Nanobody mutations at the surface of high-potential iron-sulfur protein

A binder for this site on the high-potential iron-sulfur protein of Allochromatium vinosum has a mixed surface to cover. Hydrophobic side chains from helices and loops lie among glutamines, small hydroxyl residues and basic groups, and the problem is to bury the former without leaving the latter short of water or hydrogen-bond partners.

Target sequence: SAPANAVAADDATAIALKYNQDATKSERVAAARPGLPPEEQHCANCQFMQADAAGATDEWKGCQLFPGKLINVNGWCASWTLKAG

Starting nanobody: EVQLVESGGGLVQAGGSLRLFCAASGFTSDDAAVSWLRQAPGKRREWVALIFKGGVTIYADSVKDRFTISRDNAKNTVSLQMNSLKPEDTAIYFCARNEDDDYGLADQYMKYWGQGTQVTVSS

All structures and effects on binding here come from computation, not from experiment. Residues are numbered sequentially along each chain, without an antibody numbering scheme. Each step mutates the template, meaning the best nanobody so far.

1. D to G at position 101, in CDR3, is expected to reduce affinity. The aspartate has no steady contact with the target, and the mutant cannot be placed with confidence, so contacts do not explain the loss. The starting design remains the template.

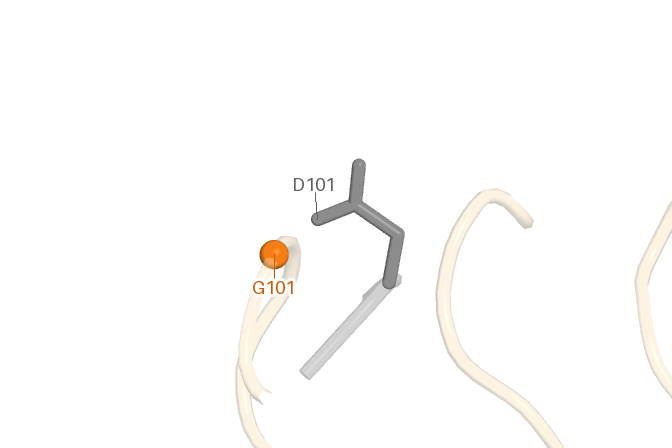
D to G at position 101, with no target residue near enough to draw; close-ups show old side chains in gray, new ones in orange and target residues in blue. Here and below, any dashes link polar atoms that lie close in one sampled model; the discussion ignores those that don't recur across predictions.

2. V to W at position 56, in CDR2, probably scores below the template. Valine rests against target A12 and T13, whereas tryptophan touches only T13, with which it forms a hydrogen bond. Other contacts rearrange, with binder W47 moving from target L65 to F48 and binder F52 leaving target A16. The indole may be too large to fit without shifting the nanobody, and V56 stays.

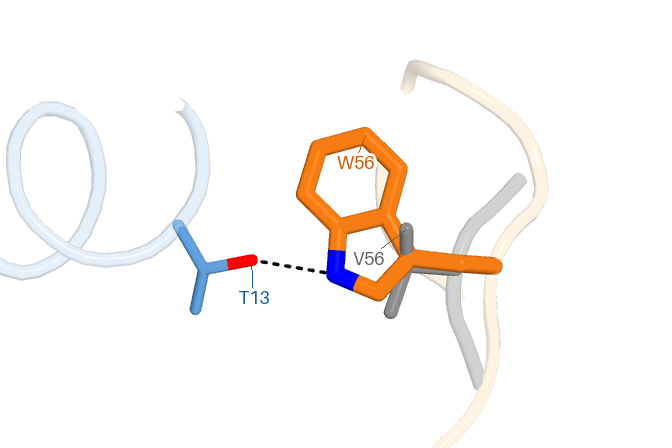
V to W at position 56 beside target T13, with the old binder overlaid on the new pose.

3. I to F at position 58 (CDR2) with L to F at position 105 (CDR3) leaves predicted affinity about the same. F58 keeps target T13 and L17 but loses L65, while F105 meets target F48, L65 and S79 just as leucine does. The salt bridge to target R33 passes from binder D102 to D101. The rings seem to trade one hydrophobic fit for another, and neither is kept.

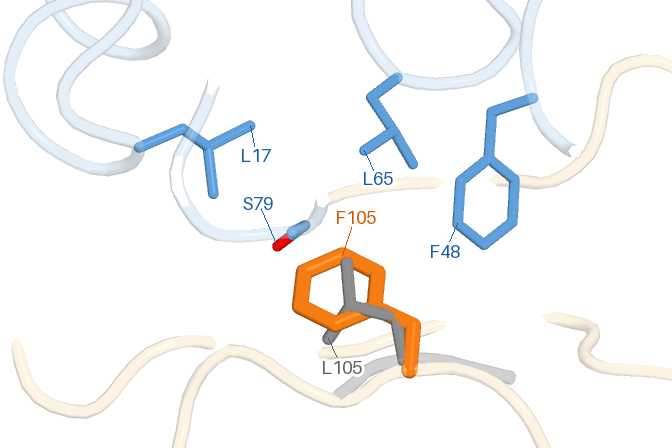
L to F at position 105 among target L17, F48, L65 and S79.

4. With K to D at position 111, in CDR3, the nanobody is predicted to bind more weakly. The lysine has no lasting target contact and the mutant has no reliable pose. Reversing the charge might disturb the loop, but the contacts offer no evidence. K111 is retained.

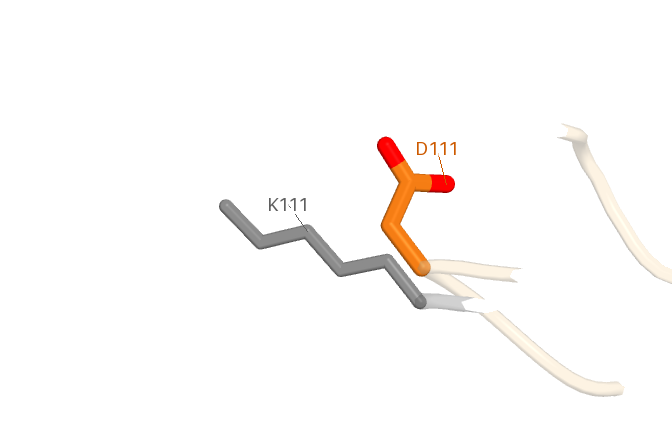
K to D at position 111, with the old binder overlaid on the new pose and no target residue in range.

5. V to P at position 56 scores below the template. No dependable pose shows what becomes of valine's contacts with target A12 and T13. Proline removes a backbone NH and restricts the chain, which could distort CDR2. Valine stays again.

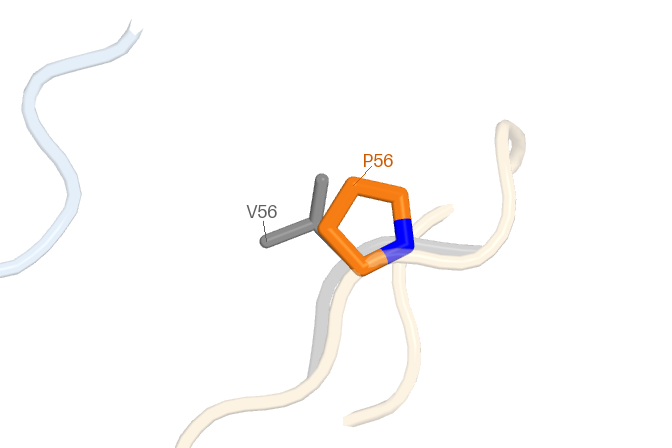
V to P at position 56, with the old binder overlaid on the new pose and no target residue close enough to show.

6. D to G at position 101 with A to L at position 106, both in CDR3, is expected to enhance affinity greatly. Alanine has no steady contact, but leucine reaches target T81, and framework D61 gains a backbone hydrogen bond with target Q64. Position 101 still has no steady partner. Since G101 alone scores lower in step 1, leucine's added packing is the likelier cause, though glycine may help in its company. The double mutant becomes the template.

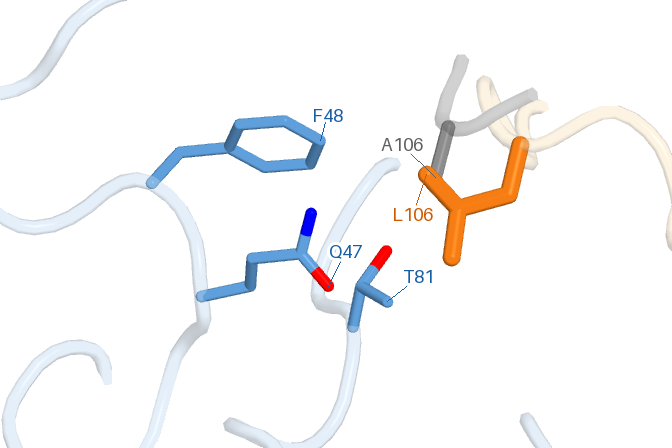
A to L at position 106 near target Q47, F48 and T81.

7. L to Q at position 106 is expected to reduce affinity. Glutamine exchanges the packing against target T81 for a hydrogen bond to target Q47, and binder D61 lets go of target Q64. A surface hydrogen bond competes with water and plausibly does not repay the lost nonpolar contact. Leucine is kept.

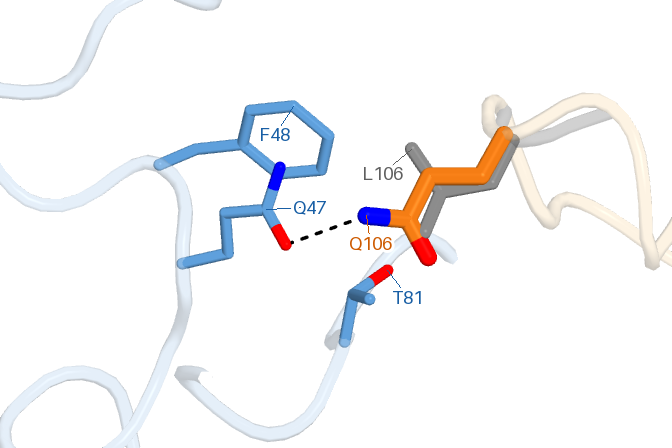
L to Q at position 106 with target Q47, F48 and T81.

8. F to L at position 52 (CDR2) with Y to W at position 103 (CDR3) scores far below the template. L52 holds target L17 but no longer reaches A16. W103 keeps target A78 and the backbone hydrogen bond to S79, but loses K18. Binder W47 and V56 shed contacts too. Thinner coverage of the target's helical patch may be responsible, though the blame cannot be divided between the mutations. Both are dropped.

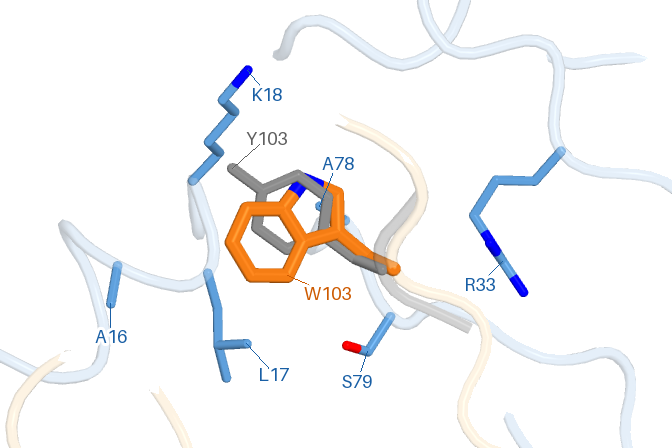
Y to W at position 103 amid target A16, L17, K18, R33, A78 and S79.

9. The variant carrying I to S at position 58 and Y to E at position 109 (CDR3) is predicted to bind much more weakly. Serine still touches target L65 and hydrogen-bonds to the backbone of Q64 and L65, but gives up T13 and L17. Glutamate replaces tyrosine's contact with target P34 by a salt bridge to R33. Together, the new polar interactions appear to be a poor exchange for hydrophobic burial, and the template stands.

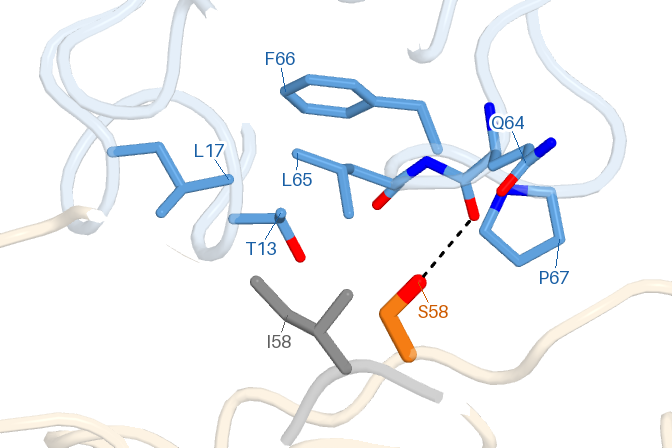
I to S at position 58 with target T13, L17, Q64, L65, F66 and P67.

10. G to E at position 54, in CDR2, is expected to enhance affinity. Glycine has no steady contact and glutamate only grazes target A16, which is too little to explain the gain. An effect on loop conformation or longer-range electrostatics is possible. E54 joins the template.

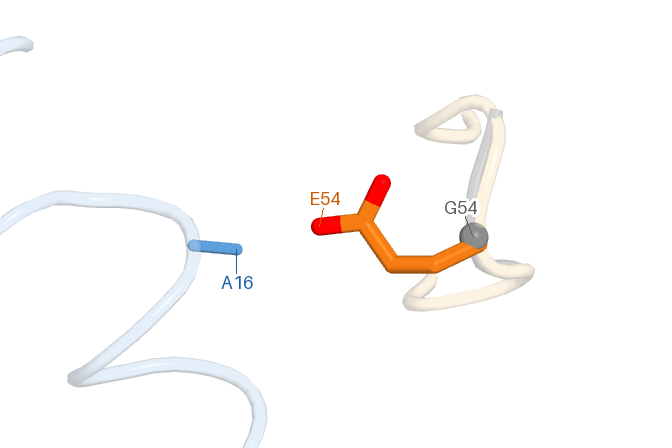
G to E at position 54 beside target A16.

11. G to Y at position 104, in CDR3, scores far below the template. Glycine just brushes target R33, and the tyrosine variant has no trustworthy pose. Lying between binder Y103 and L105, both of which engage the target, this position may lack room for a ring or need glycine's backbone freedom. G104 remains.

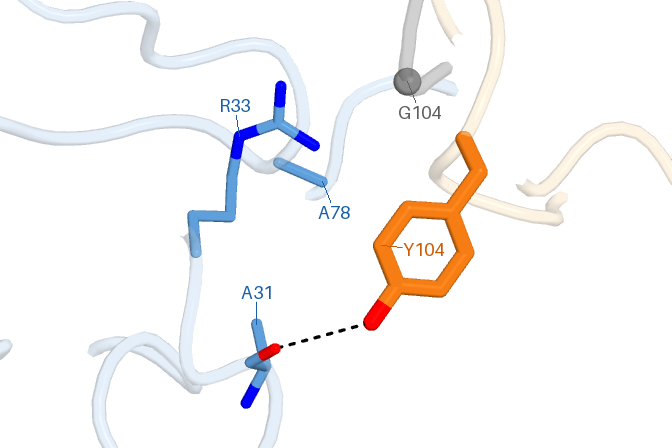
G to Y at position 104 near target A31, R33 and A78, with the old binder overlaid on the new pose.

12. D to E at position 102 with Y to W at position 109, both in CDR3, is expected to reduce affinity sharply. E102 preserves the salt bridge to target R33, while W109 lies against target T81 instead of P34. In the framework, W47 loses target L65 and D61 loses target Q64. The two larger side chains may nudge the whole nanobody out of position, although neither is tested alone. The template is unchanged.

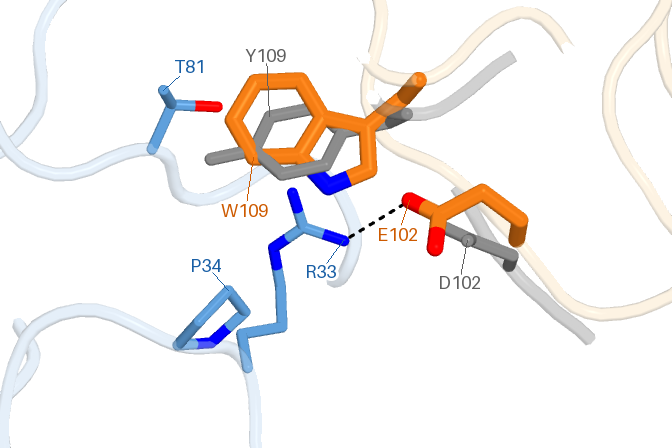
D to E at position 102 and Y to W at position 109, with target R33, P34 and T81.

13. With D to S at position 30, in CDR1, the nanobody is predicted to bind more tightly. Neither residue has a steady target contact, and binder I58 actually loses its packing against target T13 and L17, so the contacts leave this result unexplained. S30 is carried into the template.

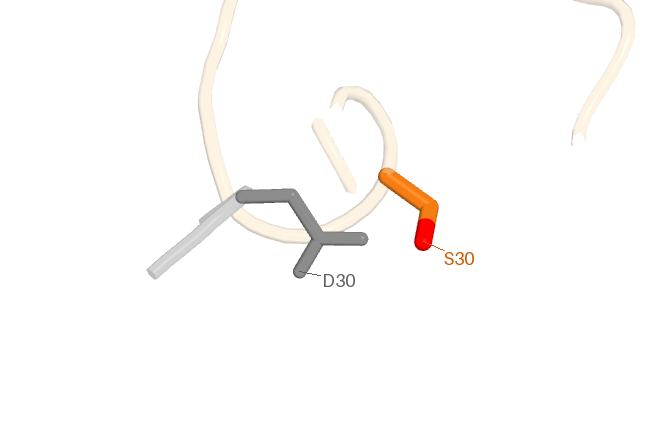
D to S at position 30, with the old binder overlaid on the new pose and no target residue near enough to draw.

14. L to Q at position 106, now in the presence of S30 and E54, scores below the template. Here leucine lies against both target Q47 and T81, and glutamine offers only a hydrogen bond to Q47. The agreement with step 7 strengthens the case for nonpolar packing at this position, and L106 stays.

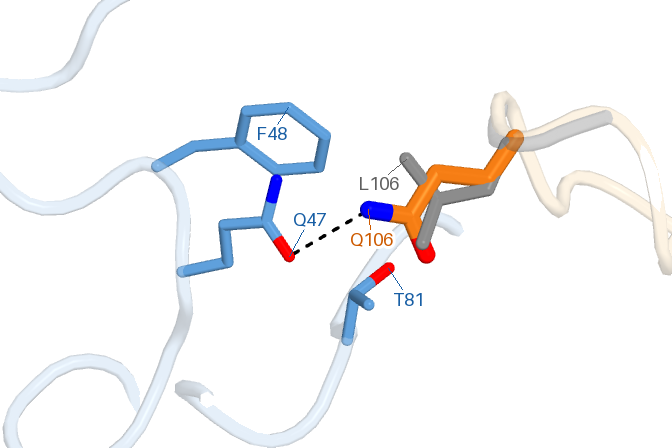
L to Q at position 106 beside target Q47, F48 and T81.

15. Y to V at position 109 is expected to reduce affinity greatly. Valine loses tyrosine's contact with target P34 and finds no substitute. Binder D107 takes over the salt bridge to target R33 from D102, and binder Y103 leaves target K18. This single mutation suggests that the ring against proline helps to seat CDR3, consistent with steps 9 and 12, which also lose that contact. Tyrosine is retained.

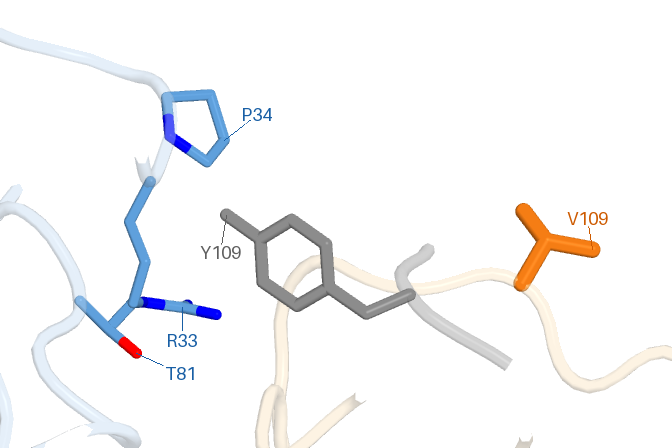
Y to V at position 109 with target R33, P34 and T81.

16. Combining I to L at position 58 with L to M at position 105 gives a variant predicted to bind far more weakly. L58 meets target T13 and L17, where isoleucine only skims T13 and L65, and M105 keeps target F48, L65 and S79. These local contacts do not account for the drop. Binder V56 loses target T13 and binder D61 loses target Q64, so altered side-chain shape may be felt across the interface. Neither mutation is isolated, and neither is kept.

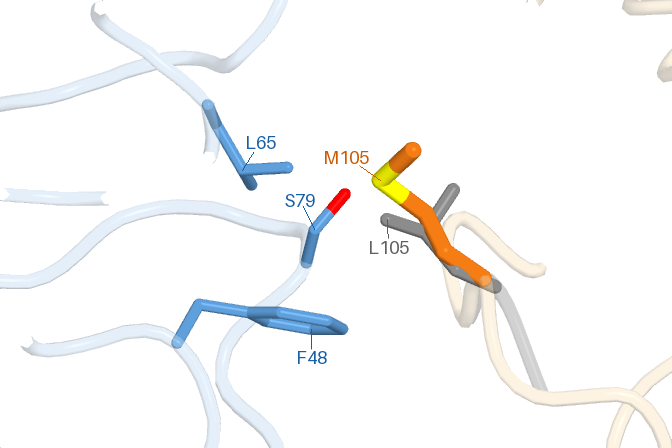
L to M at position 105 against target F48, L65 and S79.

The best design is the template from step 13, which carries S30, E54, G101 and L106. It scores far above the start, and its interface is modelled with confidence.

Final nanobody: EVQLVESGGGLVQAGGSLRLFCAASGFTSSDAAVSWLRQAPGKRREWVALIFKEGVTIYADSVKDRFTISRDNAKNTVSLQMNSLKPEDTAIYFCARNEDGDYGLLDQYMKYWGQGTQVTVSS

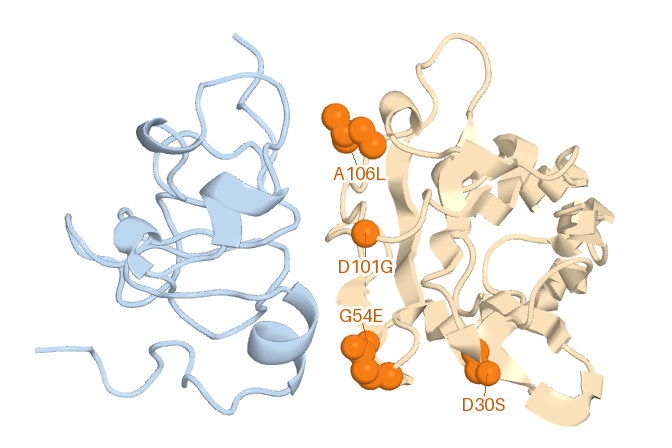
The final complex, with the target in pale blue, the binder in pale orange and side chains that differ from the start as orange spheres.

The predictions favor a binder that covers this target with well-fitted hydrophobic side chains, supported by a few polar links. In CDR3, that means L105 against target F48, L65 and S79, leucine in preference to glutamine at 106 against target Q47 and T81, and tyrosine at 109 against target P34. Binder Y103 lies along target K18 and A78 with a backbone hydrogen bond to S79, and binder D102 pairs with target R33. In CDR2, aromatic F52 and compact V56 cover the target helix from A12 to L17. Framework W47 and K64 meet target L65 and P67, while framework D61 hydrogen-bonds to target Q50 and Q64. Serine at binder position 30 and glutamate at 54 are also favored, for reasons the contacts do not reveal.

The predictions argue against tyrosine in place of binder G104, aspartate at 111, and proline or probably tryptophan at 56. They also disfavor giving up nonpolar packing for an extra hydrogen bond or salt bridge. Hydrophobicity alone is not enough, however: binder positions 58 and 105 tolerate a pair of phenylalanines, yet the seemingly milder pairing of leucine and methionine is predicted to bind far more weakly.